A protein surface that mixes acidic side chains with oily ones poses an awkward problem. A binder has to cover the nonpolar patches without stripping water from nearby charges and leaving them unpartnered. This site on the nitrate/nitrite response regulator is such a surface, and the binder is a helical miniprotein of 83 residues.

Target sequence: MALRCLLVDDSARFLQAARALLEREGLVVDIALTGADALRRAGTFRPDVVLVDIDLGDESGFELARRLDEHRFDDQAGASGPWIILVSTHQREDFEELIADSPALGFLAKSSLSASAVHELLHATGGQA

Starting binder: SNNLDENGLTKEEQVIVRILHALRVFEMKVGNAIYKLKKALEAYEKGEGKPLEEIVKIFQGDLKKADERKVYKIEEALEILNQ

Predicted complex (target, then binder):
């Protein structure tokens, strides 16, 4: 089955472009402009992975990642909860400690975003993708 | 630093954008330090985790590092005015 991906970013333009890219590469994609919307859509869309921009304006993506992890989707087995990947326009060096402290499995520069990059992160951490 | 030149920004505008970015990163790092402190204190009150002095020392260290990085990034941005 195709990987279900929720994109969270406060830029509608980025979300439109990223969704088009990822859908063209075979992912099923939903989008959210805010952390509150992301939490609601995580419950209804039931993503396999959530891509969270670290800067969501009024909220950091690190805060959202923690809330997504705490709001487990009780209808799924514990091993089937969504994976979290952090994304940013910047490289990871300023955020290494924050990433390590977060429940995210990894980090992607937005310039490197692709279905293959997402699959590689899931494969490297989850064993099989 | 040079990708911002392609956006048609004056040197002053480039500096402002970089300073605002440095402050945003600082805010995220402080928020994370506060989160870690609260979690460590909760564990301590349950009789778990690290000694109280170590918990406070880690928090103070996190804040110092975040501030030093912020200062460095602001100074680096100001160098654009000298180009």
């Amino acid at each position: 089955m195709a990987l279900r991906c929720l994109l969270v970013d406060d830029s509608a333009r980025f979300l439109q472009a990223a969704r088009a890219l990822l859908e063209r590469e075979g992912l099923v994609v939903d989008i959210a402009l805010t952390g509150a919307d992301a939490l609601r859509r995580a419950g209804t869309f039931r993503p396999d992975v959530v891509l969270v921009d670290i800067d969501l304006g009024d909220e950091s993506g690190f805060e959202l990642a923690r809330r997504l992890d705490e709001h487990r989707f009780d209808d799924q087995a514990g091993a089937s909860g969504p994976w979290i990947i952090l994304v940013s326009t910047h490289q990871r060096e300023d955020f290494e400690e924050l990433i390590a402290d977060s429940p995210a499995l990894g980090f992607l520069a937005k310039s490197s975003l692709s279905a293959s990059a997402v699959h590689e992160l899931l494969h490297a951490t989850g064993g099989q993708a | 630093s040079n990708n911002l030149d392609e956006n048609g920004l004056t040197k002053e505008e480039q500096v402002i954008v970089r300073i605002l970015h440095a402050l945003r990163v600082f805010e995220m790092k402080v928020g994370n330090a506060i989160y870690k402190l609260k979690k460590a204190l909760e564990a301590y009150e349950k009789g778990e985790g690290k000694p109280l002095e170590e918990i406070v020392k880690i928090f103070q260290g996190d804040l110092k590092k975040a501030d030093e990085r912020k200062v460095y990034k602001i100074e680096e941005a100001l160098e654009i005015l000298n180009q």

Every structure and every verdict on binding here is computed rather than measured. Each mutant is compared with the parent, the best design up to that point, and only a mutant that beats the parent is carried forward.

Arg69, on the binder's second helix, forms a salt bridge with target Asp94. What is the net effect of Arg69Phe on binding?

Result: A large predicted gain, and this mutant becomes the parent. Phe69 rests against Asp94, while binder Lys73 takes over the salt bridge. Binder Arg24 also gains a hydrogen bond to the target's Gly57 backbone, and binder Met28 reaches target Ile54. The ring may add packing without leaving the acid unpaired.

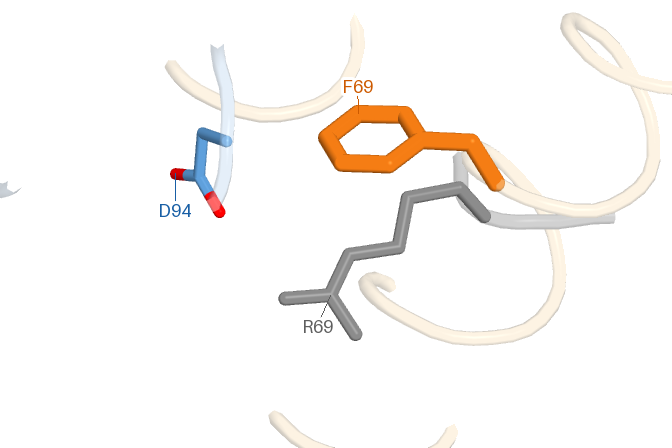
Arg69Phe beside target Asp94, with the old side chain in gray, the new one in orange and the target in blue. Only one of the repeated predictions is pictured each time, with dashes for its possible hydrogen bonds; only those that persist from model to model count as bonds in the text.

On the first helix, Arg24 pairs with target Asp55 and bonds to the Gly57 backbone, while binder Lys29 lies against target Leu98. Does Arg24Lys/Lys29Glu weaken or strengthen binding?

Result: Neither; predicted binding is steady, and the parent stays. Lys24 keeps the salt bridge but loses the backbone bond, and Glu29 still meets Leu98. Preserving those contacts may be enough.

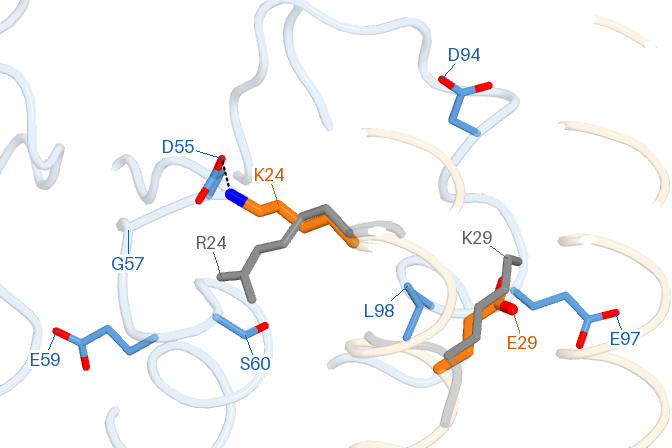
Arg24Lys/Lys29Glu, with target residues including Asp55, Gly57 and Leu98.

Binder Asn32 hydrogen-bonds to target Arg66 and Asp101 and touches Leu98. Is there any benefit from Asn32Gly?

Result: None. It is a severe predicted liability, and the binder cannot be placed reliably. Glycine has no side chain to make those bonds and may also loosen the helix.

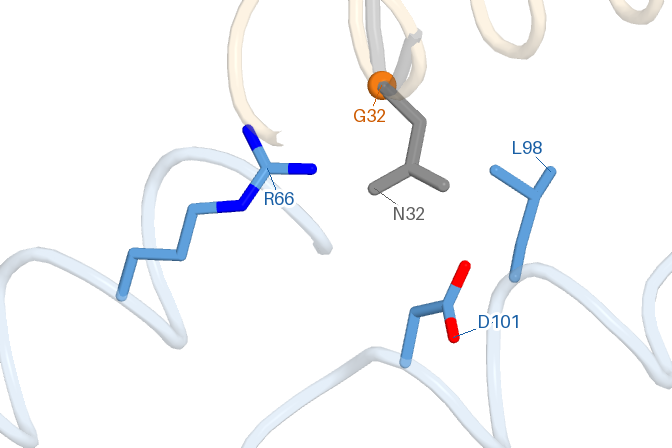
Asn32Gly laid onto the parent's pose, with target Arg66, Leu98 and Asp101.

The parent's Phe69 leans on target Asp94. What does Phe69Lys do to binding overall?

Result: A large predicted loss. Despite its complementary charge, Lys69 finds no lasting partner. As with arginine, a flexible cation seems a poor substitute for the ring.

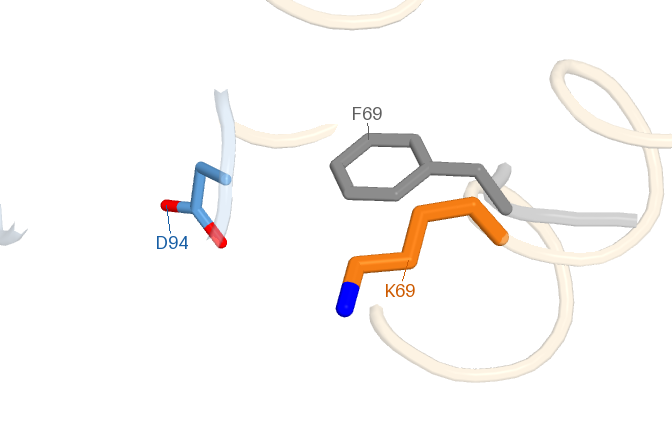
Phe69Lys beside target Asp94.

Tyrosine adds a hydroxyl to that same ring next to target Asp94. Does Phe69Tyr strengthen or weaken binding?

Result: It weakens predicted binding. Tyr69 still touches Asp94, and binder Lys29 gains a bond to that residue's backbone, but binder His21 and Lys73 lose their links to it. The hydroxyl may disturb the polar network around the acid.

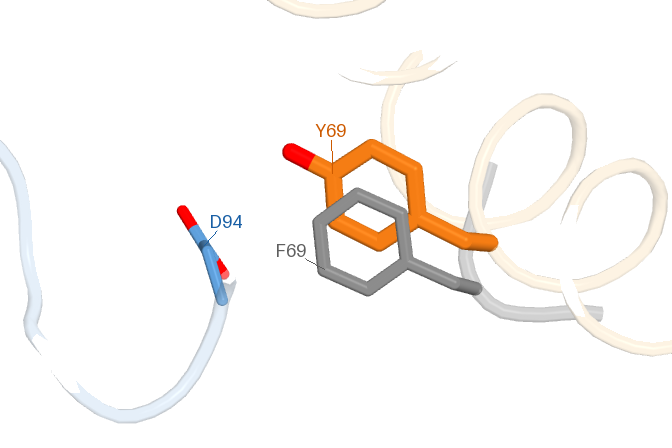
Phe69Tyr beside target Asp94.

Binder Tyr35 lies against target Arg66. Does Tyr35Leu bring any benefit?

Result: No, it is predicted to hurt. Leu35 still touches Arg66, so the contacts offer little explanation. A shorter, wholly nonpolar side chain may suit this charged neighborhood less well.

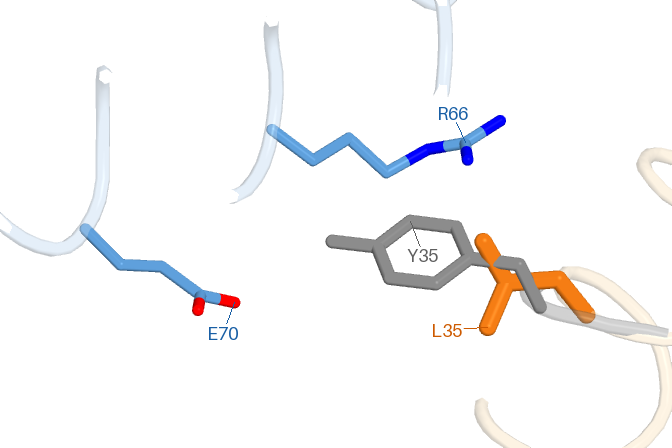
Tyr35Leu with target Arg66 and Glu70.

Leu4 sits in a binder loop and has no regular contact with the target. What is the net effect of Leu4Val?

Result: Essentially none is predicted. Val4 also stays clear of the target, which probably explains the tolerance.

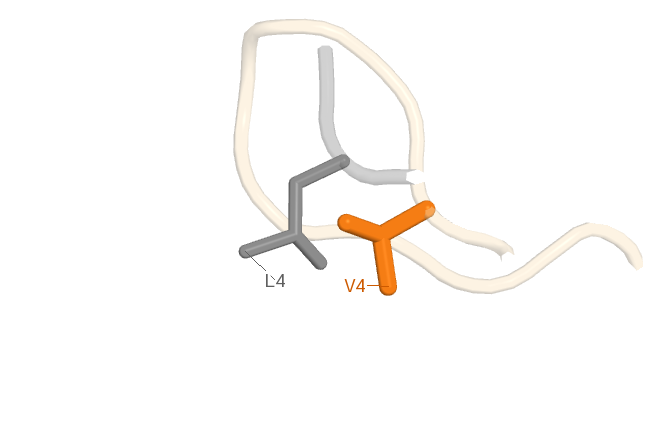
Leu4Val, with no target residue near enough to draw.

Binder His21 hydrogen-bonds to target His90 and Asp94, and binder Phe69 rests on that same aspartate. Does His21Gln/Phe69Lys weaken or strengthen binding?

Result: It greatly weakens modelled binding. Gln21 touches His90 but makes neither hydrogen bond, and Lys69 only grazes Asp94. Phe69Lys is very costly alone, so the glutamine's share is unclear.

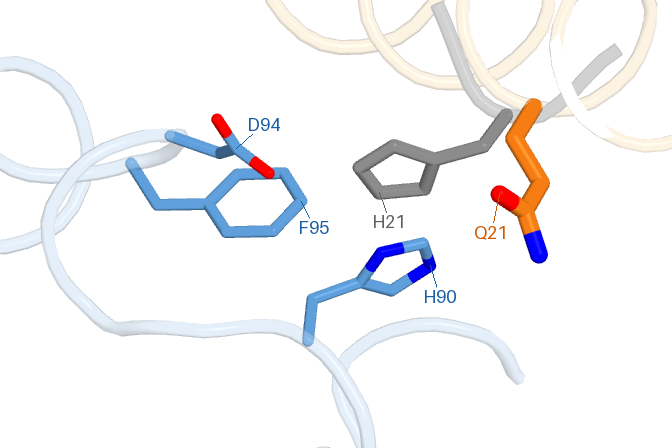
His21Gln with target His90, Asp94 and Phe95.

In this parent, Lys65 just brushes target Glu97. Is anything gained from Lys65Asn?

Result: No predicted benefit, and no harm. Asn65 lets go of the target, while binder Lys29 forms a salt bridge with Glu97, perhaps making up for an already marginal contact.

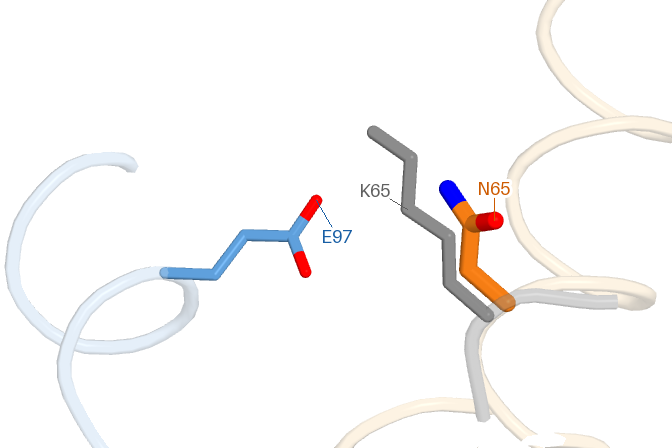
Lys65Asn beside target Glu97.

Binder Lys36 makes a salt bridge with target Asp101. How does binding change with Lys36Phe?

Result: A large predicted loss, with no dependable bound structure. Phenylalanine cannot balance the acid's charge, so the missing ion pair is a likely cause.

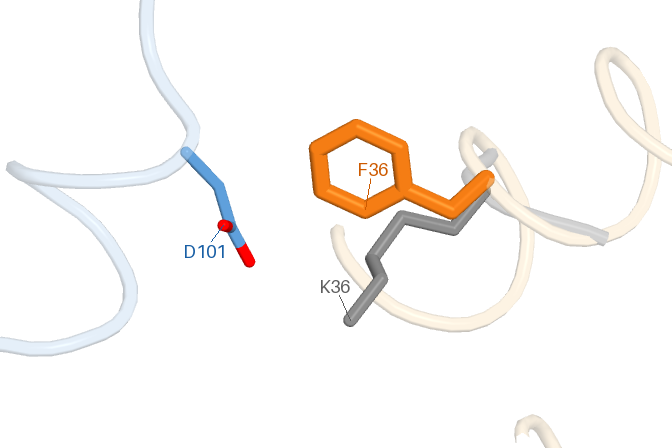
Lys36Phe laid onto the parent's pose, beside target Asp101.

Binder His21 nestles against target His90 as well as bonding to it and to Asp94. Does His21Phe strengthen or weaken binding?

Result: Neither; computed binding holds about level. Phe21 gives up the hydrogen bonds but lies against target His90 and Phe95, so aromatic packing may repay the loss.

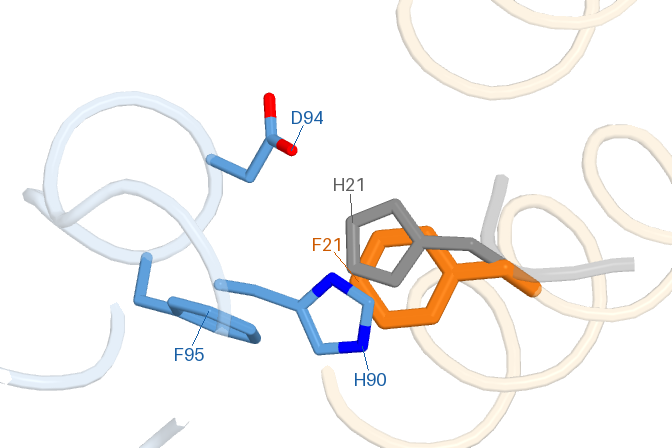
His21Phe with target His90, Asp94 and Phe95.

Binder Met28 tucks in among target Ile54, Asp55, Ser60 and Phe62. Any benefit from Met28Ser?

Result: None. The predicted penalty is large, and the binder's position becomes uncertain. Serine is probably too short and polar to fill this partly hydrophobic patch.

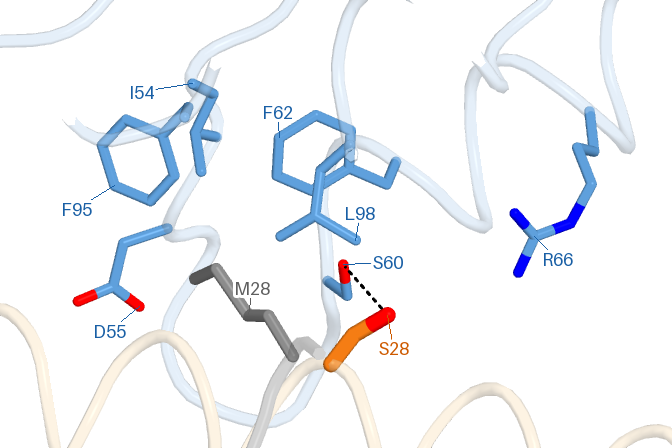
Met28Ser laid among target residues including Ile54, Asp55, Ser60 and Phe62.

The parent still sets Tyr35 against target Arg66. What is the net effect of Tyr35Arg?

Result: A predicted gain, making this the new parent. Arg35 lies close against Arg66 despite their like charges, and binder Lys29 adds a hydrogen bond to the target's Asp94 backbone. The flat tips of arginines can stack, and nearby target acids may soften the repulsion.

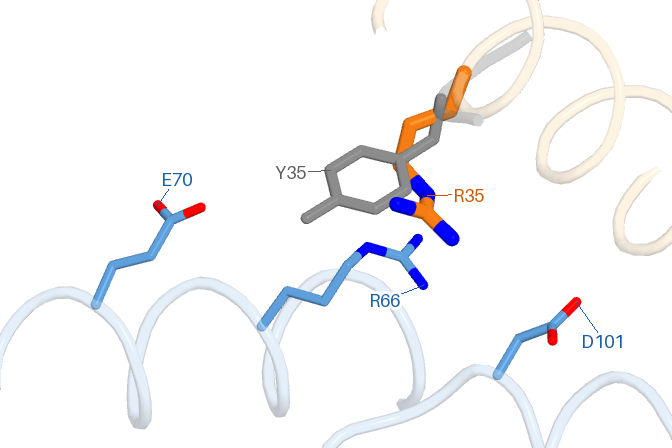
Tyr35Arg with target Arg66, Glu70 and Asp101.

Binder Val25 touches target Phe95, and binder Lys65 now forms a salt bridge with target Glu97. Does Val25Met/Lys65Arg weaken or strengthen binding?

Result: It sharply weakens predicted binding. Met25 spreads across target Asp55, His90 and Phe95, while Arg65 has no stable partner. The binder shifts, and its His21 leaves target His90 and Asp94 for Asp10 and Asp55. Crowding by methionine is plausible, though neither mutation is tested alone.

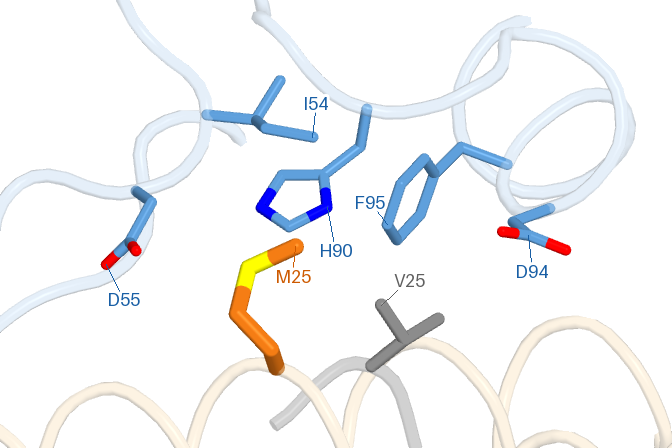
Val25Met with target residues including Asp55, His90 and Phe95.

Binder Arg35 sits against target Arg66, and binder Lys65 pairs with target Glu97. Is there any advantage in Arg35Ser/Lys65Asn?

Result: None; it is a major predicted liability. Ser35 scarcely reaches target Glu63 and Arg66, Asn65 loses the salt bridge, and binder His21 and Lys29 lose hydrogen bonding too. The earlier tolerance of Lys65Asn points toward serine as the cause, but Lys65 is better engaged in this parent, so both may matter.

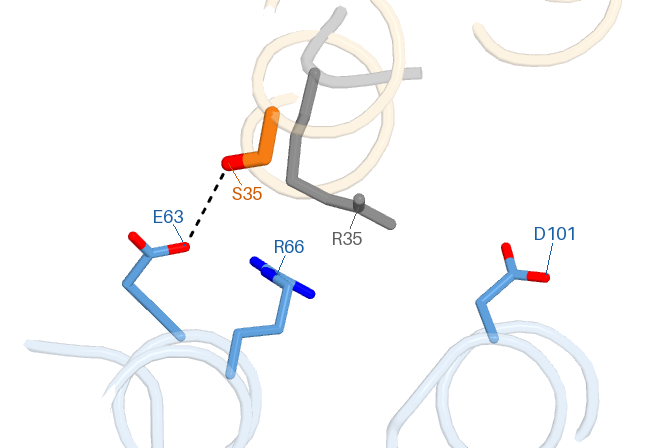
Arg35Ser with target Glu63, Arg66 and Asp101.

Binder Gly31 makes no consistent contact, while Lys65 holds its salt bridge to target Glu97. What does Gly31Lys/Lys65Arg do to binding overall?

Result: A predicted gain, and the mutant becomes the parent. Lys31 forms a new salt bridge with target Glu63, and Arg65 keeps the one with Glu97. Against that, binder Arg24 and Lys29 lose bonds to the target backbone at Glu59 and Asp94, and binder Asp62 approaches the like charge of Glu97. The new ion pair may outweigh these costs, but the credit belongs to the two mutations jointly.

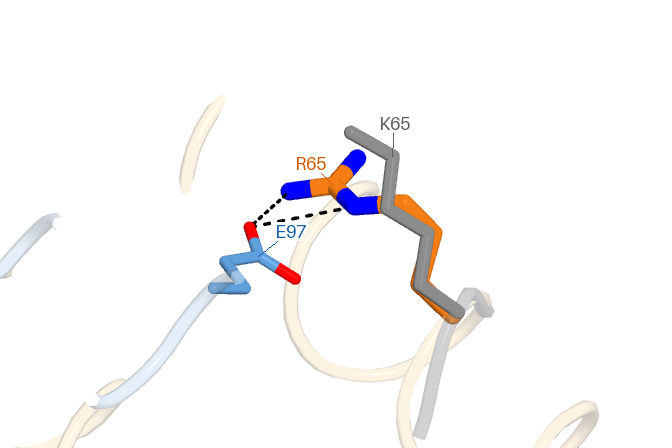
Lys65Arg beside target Glu97.

The best design overall is therefore Gly31Lys/Tyr35Arg/Lys65Arg/Arg69Phe. It is predicted to bind far better than the starting sequence, and its interface is modelled with confidence.

Final binder: SNNLDENGLTKEEQVIVRILHALRVFEMKVKNAIRKLKKALEAYEKGEGKPLEEIVKIFQGDLKRADEFKVYKIEEALEILNQ

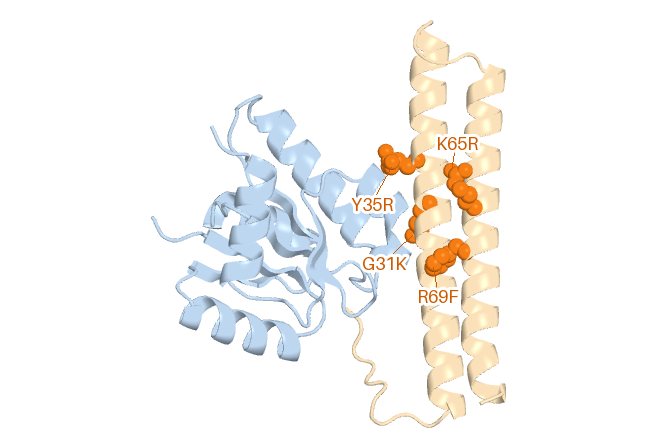
The final complex, with the target in pale blue, the binder in pale orange and side chains that differ from the start as orange spheres.

For this target, the predictions favor a first helix with a nonpolar center and polar flanks. In the center, binder Met28 covers the patch around target Ile54 and Phe62, and compact Val25 meets target Phe95. Alongside, binder Asn32 and Lys36 engage target Asp101. Binder position 35 does best with a long, flat-tipped side chain against target Arg66, and position 21 accepts either histidine or phenylalanine. On the second helix, position 69 favors a plain phenyl ring beside target Asp94. Positive side chains at binder positions 24, 31, 65 and 73 pair with target Asp55, Glu63, Glu97 and Asp94 respectively, although their individual worth is less certain.

The predictions argue against shrinking binder residues 28, 32 or 35, replacing Lys36 with an oily ring, or putting a positive charge or a hydroxyl at position 69. More tentatively, they also disfavor extra bulk at position 25.